Antibody side-chain swaps against a PhnB-like domain-containing protein

The target is a PhnB-like domain-containing protein: MVMLTPYLIFNGTCEKAFNFYAEAFGGGKTIFARLDSNPNNPVMHASVTFTKYEGCIMGADTDKPVVISGMAICVVLPSREAIEEISVKLAEGGTLVQEFLPHPPPHQNDGAAEVLDRYGYTWYLST

The starting antibody Fv, with its heavy chain (HC) and light chain (LC) each numbered sequentially: VH: QVQLVQSGAEVKKPGSSVKVSCKASGGSDDLGNISWVRQAPGQGLEWMGWILSGVGKTNYAQKFQGRVIITADESSNTAYMELNSLKSEDTAVYYCAKRGTIVKKSSKLDYTSALAIWGQGTMVTVSS VL: DIVLTQTPLSLPVSLGDQASISCRSSQSLLYSSGNSYLHWYLQKPGQSPKLLIYKVSNRFSGVPDRFSGSGSGTDFTLKISRVEAEDLGVYFCSQGYAFYPFTFGAGTKLELK

Folding the sequences together gives this model.
Amino acid sequence: MVMLTPYLIFNGTCEKAFNFYAEAFGGGKTIFARLDSNPNNPVMHASVTFTKYEGCIMGADTDKPVVISGMAICVVLPSREAIEEISVKLAEGGTLVQEFLPHPPPHQNDGAAEVLDRYGYTWYLST
Amino acid sequence: QVQLVQSGAEVKKPGSSVKVSCKASGGSDDLGNISWVRQAPGQGLEWMGWILSGVGKTNYAQKFQGRVIITADESSNTAYMELNSLKSEDTAVYYCAKRGTIVKKSSKLDYTSALAIWGQGTMVTVSS
Amino acid sequence: DIVLTQTPLSLPVSLGDQASISCRSSQSLLYSSGNSYLHWYLQKPGQSPKLLIYKVSNRFSGVPDRFSGSGSGTDFTLKISRVEAEDLGVYFCSQGYAFYPFTFGAGTKLELK
């Protein structure tokens, strides 16, 4: 089976970022691979598998400048309440670009929010 | 618990530049979103720009576009504001302030877009 | 560019008085969520500003409950139910949403008669 997973790049903050994402999504199992297992080395590969919601993201550190443009990570969530909770947490140190915006009636239980997080990644959280 | 500690006062000549530092300490958090705000003597507050320190993305107030450079160093948890081509009108106290603070509200968390944590300020005097 | 107009610019009081400070925005600050990102700061002499109220009516951590905020759309009010000596200083309203620029009111100086 082919599976597509977001792969996020950082300038030495990958471990901090993935621990932050694990907390924001209500829990996750993180894995970090480093040269010689030395915590001072950059993260060569990371993953977090979320425990409260289905999903996984991967990432690594780079020594090059990170430029993020023209993309967002879309996350489908079961309710407005879940979106509101997660968007607030993801917005810490970043920017809540758009609070949950309901669709017009009769579909007002559906909608989306948008967050620019502290690491420069944009999240689009929808029902 | 998180504190922003700024570099000391500076006296500058017109036409020169100044670079003010702002170090986050007393916690484990990254810098996050740092704004710079200035206040001329006896005047109100003037927003200069912000940086999203994790990626170095900046946004400057139009008044300062082309003269201000905001940067960050993640390894030292320090943000910098450089203002070039100084004039006497740039005499002010310069503040850094942290945005995007999460507060506890009853059983829920709430996001504030306000400038919740401020540095102590750095006086910059421009005189001939 | 959102302009915030504060009134009055100077508010002489006696200790124990109720005080009320107005902030008017040049355009509505009511966003799709129903929130308005209108904030209040106090700057005491020789100090940096301190956040009092965020999003119209929410007291920041450690702010006494004699401070309250209200309003909607374009008109906002900060009230102090019983002014104490530590409340003296300059009050600023401010707006800031997402990654857009902050703007500030000109300030209201709360001072003794």

All structures and binding outcomes here come from computation, and none has been measured.

1. HC D29L/K57L/Y111R is a poorer predicted binder than the starting design, which remains the baseline. HC D29 and K57 only graze the target, but HC Y111 in CDR-H3 rests on target V88, A91 and L96 and hydrogen-bonds to the G94 backbone. A charged arginine probably suits that nonpolar patch badly, though the mutant has no reliable pose and any of the swaps could contribute.

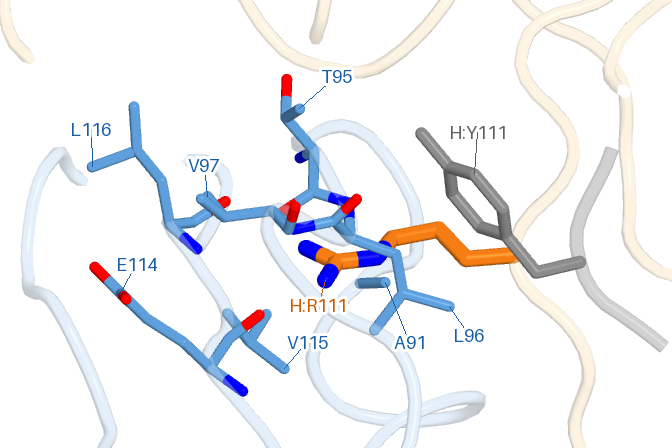
HC Y111R overlaid on the baseline pose near target A91, T95 and L96, with the old side chain gray, the new one orange and target residues blue. Each close-up shows one of several predicted models, with close polar atoms joined by dashes; the text follows the consensus of the predictions, so the two can differ.

2. With HC D30I and LC S32F/N35K, predicted affinity is lower. In the baseline, HC D30 forms a salt bridge with target K16 and a hydrogen bond with Y119, LC N35 hydrogen-bonds to target E99, and LC S32 brushes Q98 and L101. The mutant cannot be placed with confidence, so it is unclear which change matters.

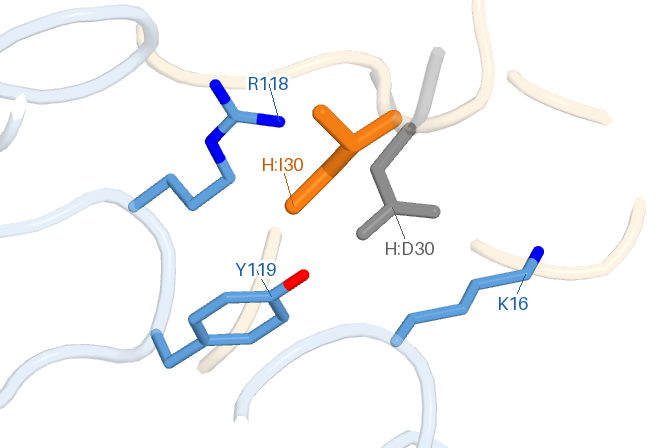
HC D30I beside target K16, R118 and Y119.

3. HC L52F with LC S33P is predicted to impair binding. HC L52 in CDR-H2 lies against target L116 and R118, where a ring may be too bulky. LC S33 in CDR-L1 hydrogen-bonds to target E99, and proline has no donor to offer. Both explanations are tentative, since no dependable pose emerges.

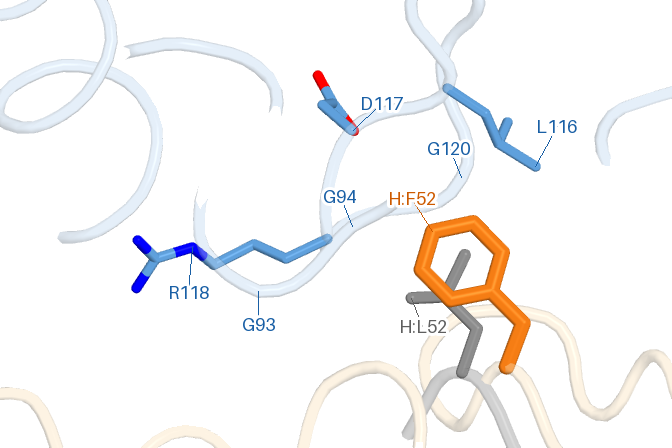
HC L52F near target L116, D117 and R118.

4. HC L109I/D110S with LC F99M leaves predicted affinity about the same. HC I109 keeps the leucine's contact with target K89 and adds V88, while HC 110 only skims V88 either way. LC M99 trades target V97 for T95 and L116. Similar nonpolar contacts seem to substitute for one another, and the baseline stays.

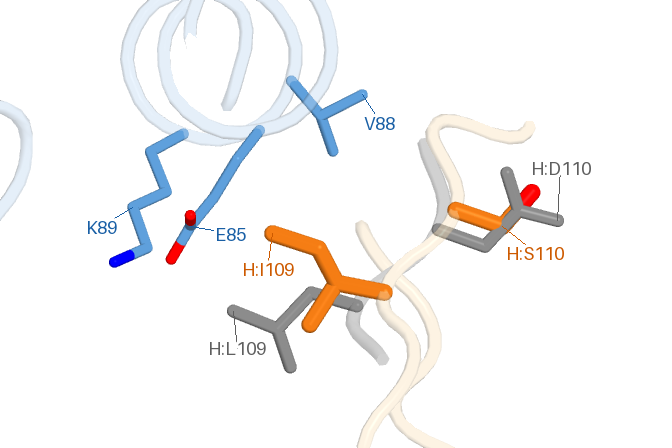
HC L109I/D110S next to target E85, V88 and K89.

5. LC Y31H/F99L/Y100K is predicted to boost binding and becomes the baseline. LC L99 in CDR-L3 sits on target T95, whereas phenylalanine sat on V97. LC H31 just reaches target E99, and LC 100 has no lasting contact before or after. HC Y111 switches its hydrogen bond from the target G94 backbone to that of L96, and HC G100 loses its bond to G93. These rearrangements do not clearly explain the gain.

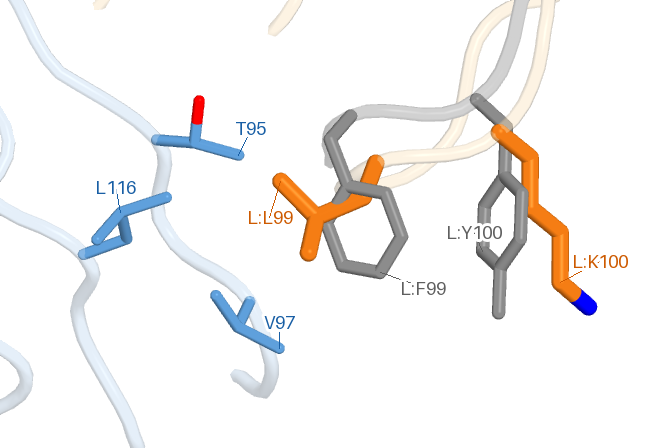
LC F99L/Y100K with target T95, V97 and L116.

6. HC G32Y/V55L is a better predicted binder, and both swaps carry forward. In CDR-H2, HC L55 keeps the valine's contacts with target Y119 and G120 and extends to L116, which HC L52 now leaves. HC Y32 finds no stable partner, but its neighbor N33 now hydrogen-bonds to the backbone of target G93 and G94. The longer reach at HC 55 may help, though the pair cannot be separated.

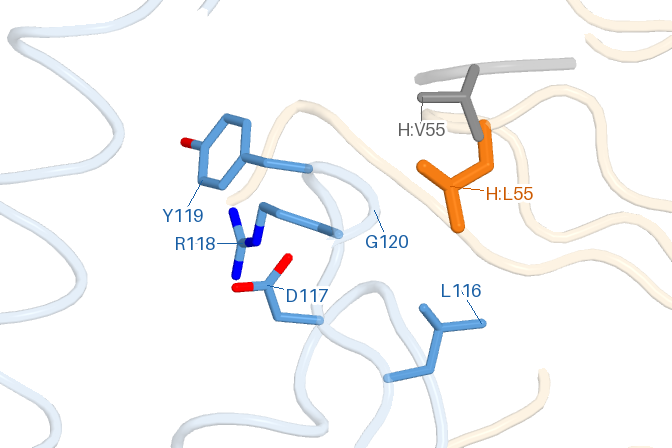
HC V55L near target L116, Y119 and G120, with the old binder overlaid on the new pose.

7. LC S33D is predicted to diminish binding sharply. The serine hydrogen-bonds to target E99, so aspartate would replace a donor with a negative charge beside another negative charge. Repulsion is the likely cause, although the mutant yields no trustworthy pose to confirm it.

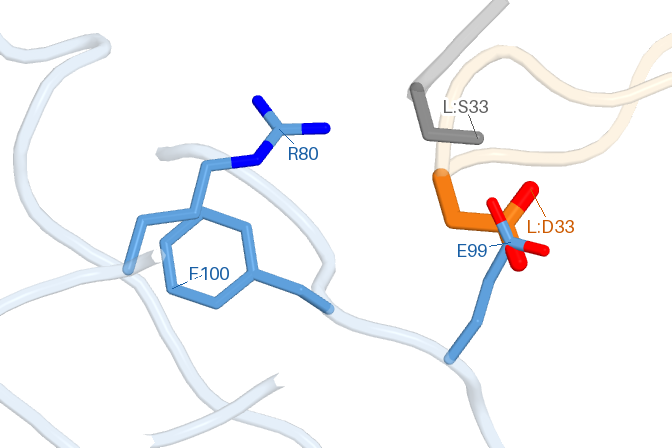
LC S33D overlaid on the baseline pose near target R80, E99 and F100.

8. Predicted affinity is lower for HC D110N with LC Y37W. Tryptophan preserves the tyrosine's hydrogen bond to target E99 and also presses against that residue, while HC 110 still hardly meets V88. Elsewhere, HC N33 loses its bond to the target G93 backbone. The larger ring may disturb the fit, but the local contacts show no clear cause.

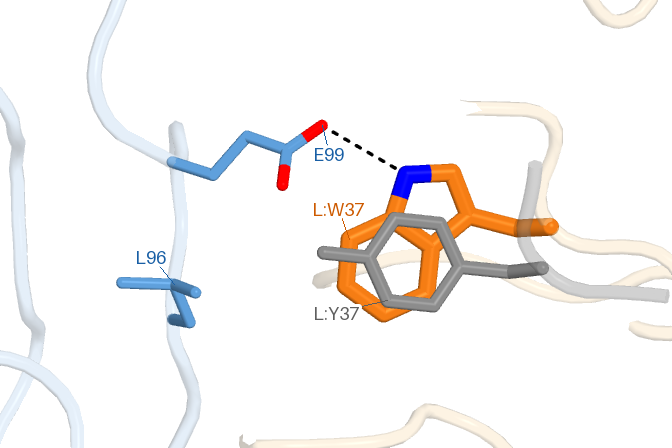
LC Y37W beside target L96 and E99.

9. LC S33N is a poorer predicted binder. Asparagine gives up the hydrogen bond to target E99 and leans on L101 instead. LC K55 gains a salt bridge to E99, but HC N33 loses its bond to target G93, and HC R99 and Y111 lose theirs to T95. Together with the aspartate result, this suggests that LC 33 needs serine's small hydroxyl, and that polarity alone is not enough.

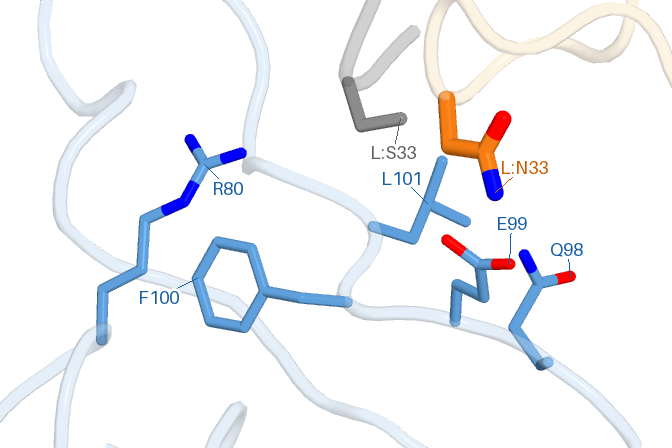
LC S33N among target Q98, E99, F100 and L101.

10. HC D30I/N33F with LC S32Y is predicted to impair binding. HC I30 drops the salt bridge to target K16, and HC F33 exchanges hydrogen bonds to the G93 and G94 backbone for packing on T95. LC 32 moves from target P102 to L101. The whole pose shifts, pulling HC L55 off target L116 and Y119. Lost polar anchoring is a plausible cause, but no swap is isolated.

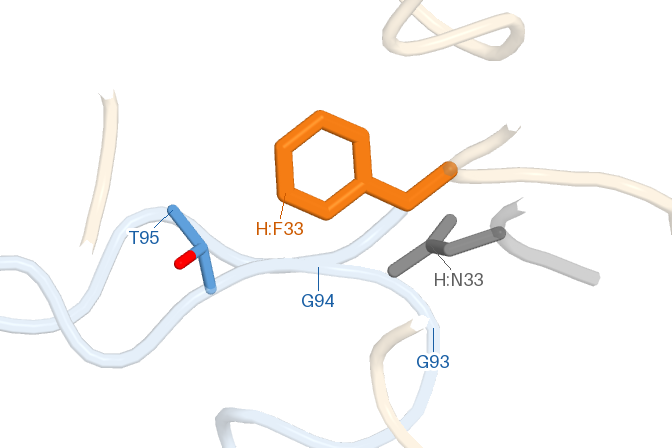
HC N33F against target G93, G94 and T95.

11. HC L55Y is predicted to improve binding and joins the baseline. The tyrosine leaves target L116 and Y119, keeps G120, and reaches the loop at V67 and I68, hydrogen-bonding to the I68 backbone. A long ring with a polar tip seems well suited to nonpolar side chains beside an accessible backbone. HC Y32 also settles onto target G93 and R118, and HC N33 takes over from HC R99 and Y111 in bonding to T95.

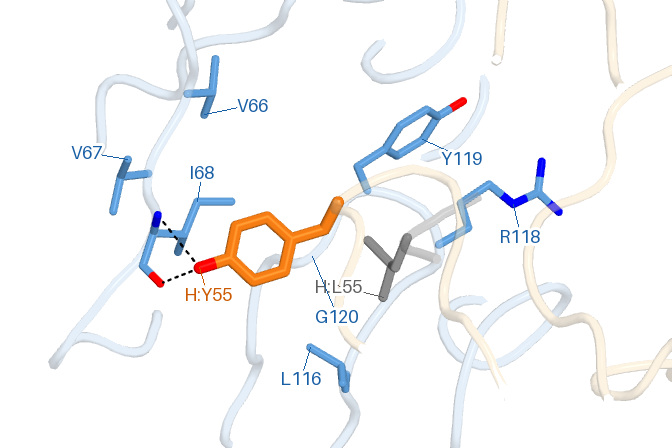
HC L55Y with target V67, I68, L116, Y119 and G120.

12. HC N33P/S53P/T101F is a far poorer predicted binder, with no convincing pose. HC S53 and T101 have no persistent target contacts, whereas HC N33 hydrogen-bonds to target T95 and the G94 backbone. Proline cannot make those side-chain bonds, and the new prolines may also distort CDR-H1 and CDR-H2.

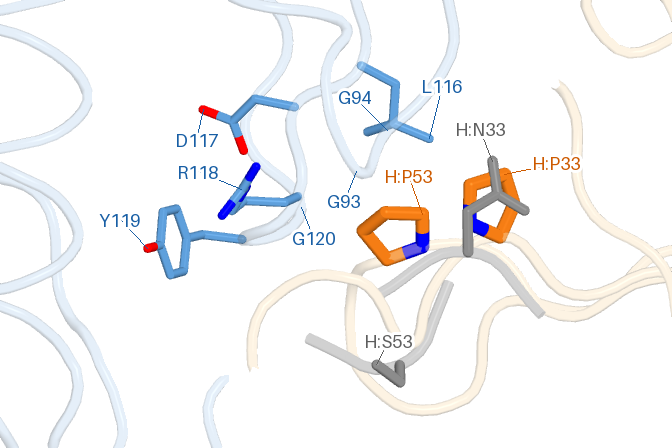
HC N33P/S53P near target G93, G94, L116 and R118.

13. With HC T101I alone, predicted affinity is higher, and the swap is kept. Neither threonine nor isoleucine holds a contact with the target from this CDR-H3 position, and the only change noted is that LC S33 stops packing on target E99. The contacts do not explain the gain, which might come from the loop's own shape.

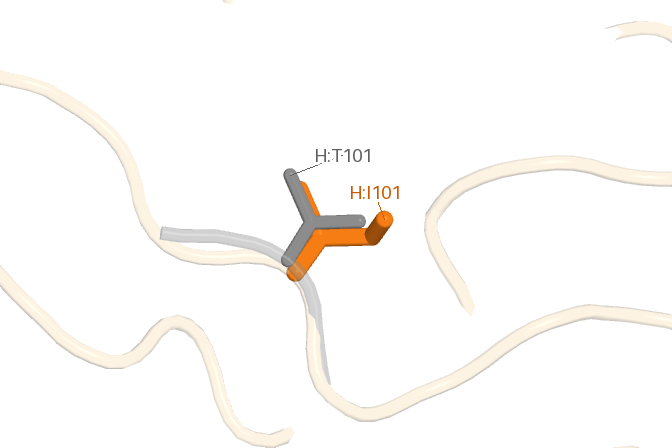
HC T101I, with no target residue close enough to draw.

14. HC Y32G with LC H31Y, restoring two starting residues, is predicted to diminish binding. HC Y32 lies on target G93 and R118 and hydrogen-bonds to the arginine, while glycine merely grazes G93. LC 31 has no consistent contact in either form. New backbone bonds form from HC N33 and G54, but LC Y97 and L99 lose contacts with target E99 and V97, respectively. Losing the HC ring is the most visible explanation, though it is not isolated.

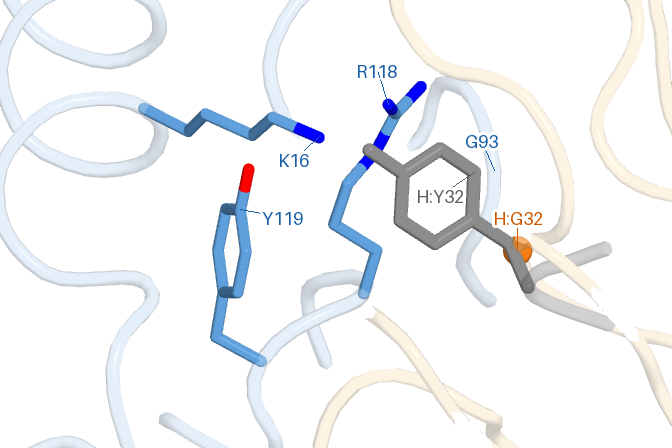
HC Y32G near target G93, R118 and Y119.

15. HC D30T/G54T is predicted to boost binding and becomes the baseline. HC T54 packs against target Y119, where glycine had only a faint contact with R118. HC T30 surrenders the salt bridge to target K16, so that bridge appears dispensable and may not explain the earlier losses with HC D30I. The added packing could outweigh it, or threonine may help at both sites.

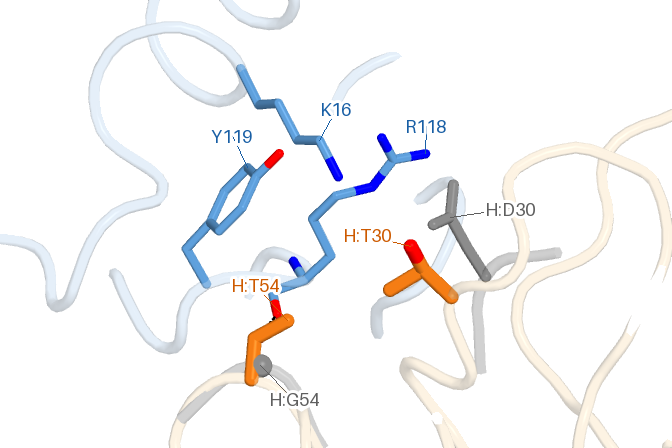
HC D30T/G54T beside target K16, R118 and Y119.

16. Predicted affinity is lower with HC Y32L/L52P/Y55H, and the baseline holds. HC L32 loses target R118 and scarcely meets G93, and HC P52 keeps L116 but also loses R118. HC H55 contacts target V66 and I68 without the tyrosine's backbone hydrogen bond. Each smaller side chain gives something up, so the loss may be shared.

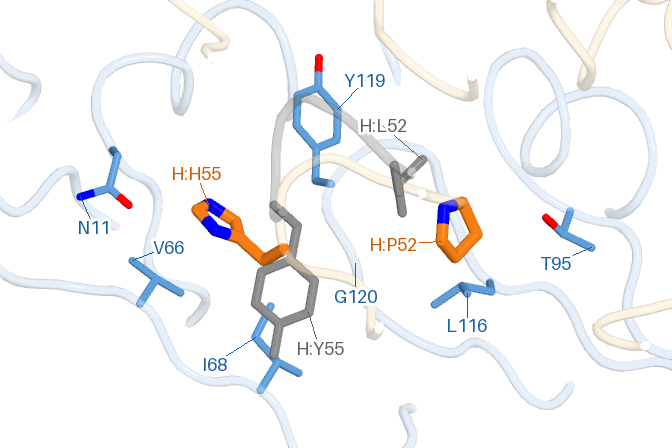
HC L52P/Y55H near target V66, I68, L116 and G120.

17. HC Y111N is predicted to impair binding severely. The tyrosine covers target V88, A91, T95 and L96 and hydrogen-bonds to the G94 backbone, whereas asparagine only brushes V88, A91 and E92. HC N33 and G100 also lose their bonds to target T95 and G93. This lone swap suggests that the ring both fills a nonpolar patch and steadies neighboring contacts, consistent with the earlier arginine mutant.

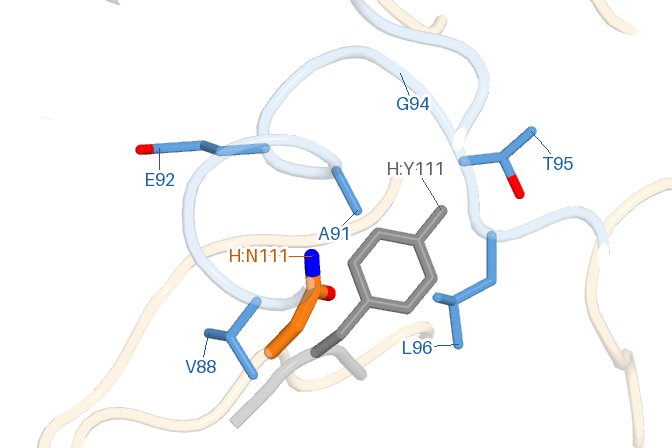
HC Y111N facing target V88, A91, G94, T95 and L96.

The best design is mutant 15, which carries HC D30T/G32Y/G54T/V55Y/T101I and LC Y31H/F99L/Y100K. It is a far better predicted binder than the start, and its modelled interface is confident.

Its sequence: VH: QVQLVQSGAEVKKPGSSVKVSCKASGGSDTLYNISWVRQAPGQGLEWMGWILSTYGKTNYAQKFQGRVIITADESSNTAYMELNSLKSEDTAVYYCAKRGIIVKKSSKLDYTSALAIWGQGTMVTVSS VL: DIVLTQTPLSLPVSLGDQASISCRSSQSLLHSSGNSYLHWYLQKPGQSPKLLIYKVSNRFSGVPDRFSGSGSGTDFTLKISRVEAEDLGVYFCSQGYALKPFTFGAGTKLELK

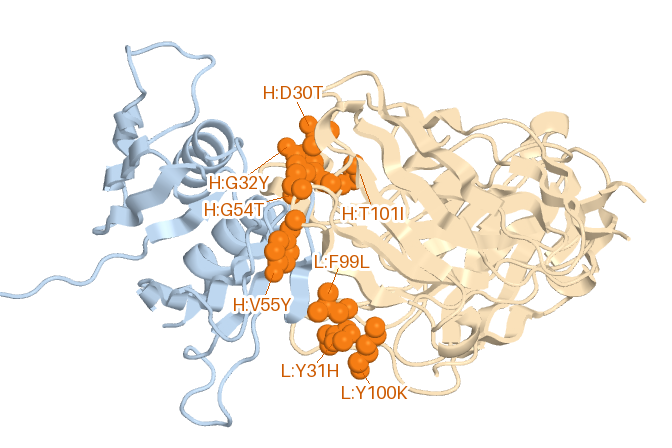
The final complex, with the target pale blue, the binder pale orange and side chains that differ from the start as orange spheres.

Against this target, the predictions favor tyrosine at HC 111, covering the patch around target V88, A91 and L96 and bonding to the G94 backbone. They also favor tyrosine at HC 55, reaching target V67 and I68. Both pair a broad ring with a hydrogen-bonding tip. With less direct support, they favor tyrosine at HC 32 over target G93 and R118, leucine at HC 52 on L116 and R118, threonine at HC 54 against Y119, and asparagine at HC 33 bonding to G94 and T95.

On the light chain, the preferred arrangement surrounds target E99 with neutral hydrogen-bond donors: LC S33, N35 and Y37. Nonpolar LC A98 and L99 cover target V97. Isoleucine is favored at HC 101 despite lacking a steady contact, and the salt bridge to target K16 appears optional.

The predictions argue most clearly against an acid at LC 33 and a small polar residue at HC 111, and also against asparagine at LC 33. Prolines in the contacting loops look risky too, although they appear only alongside other swaps.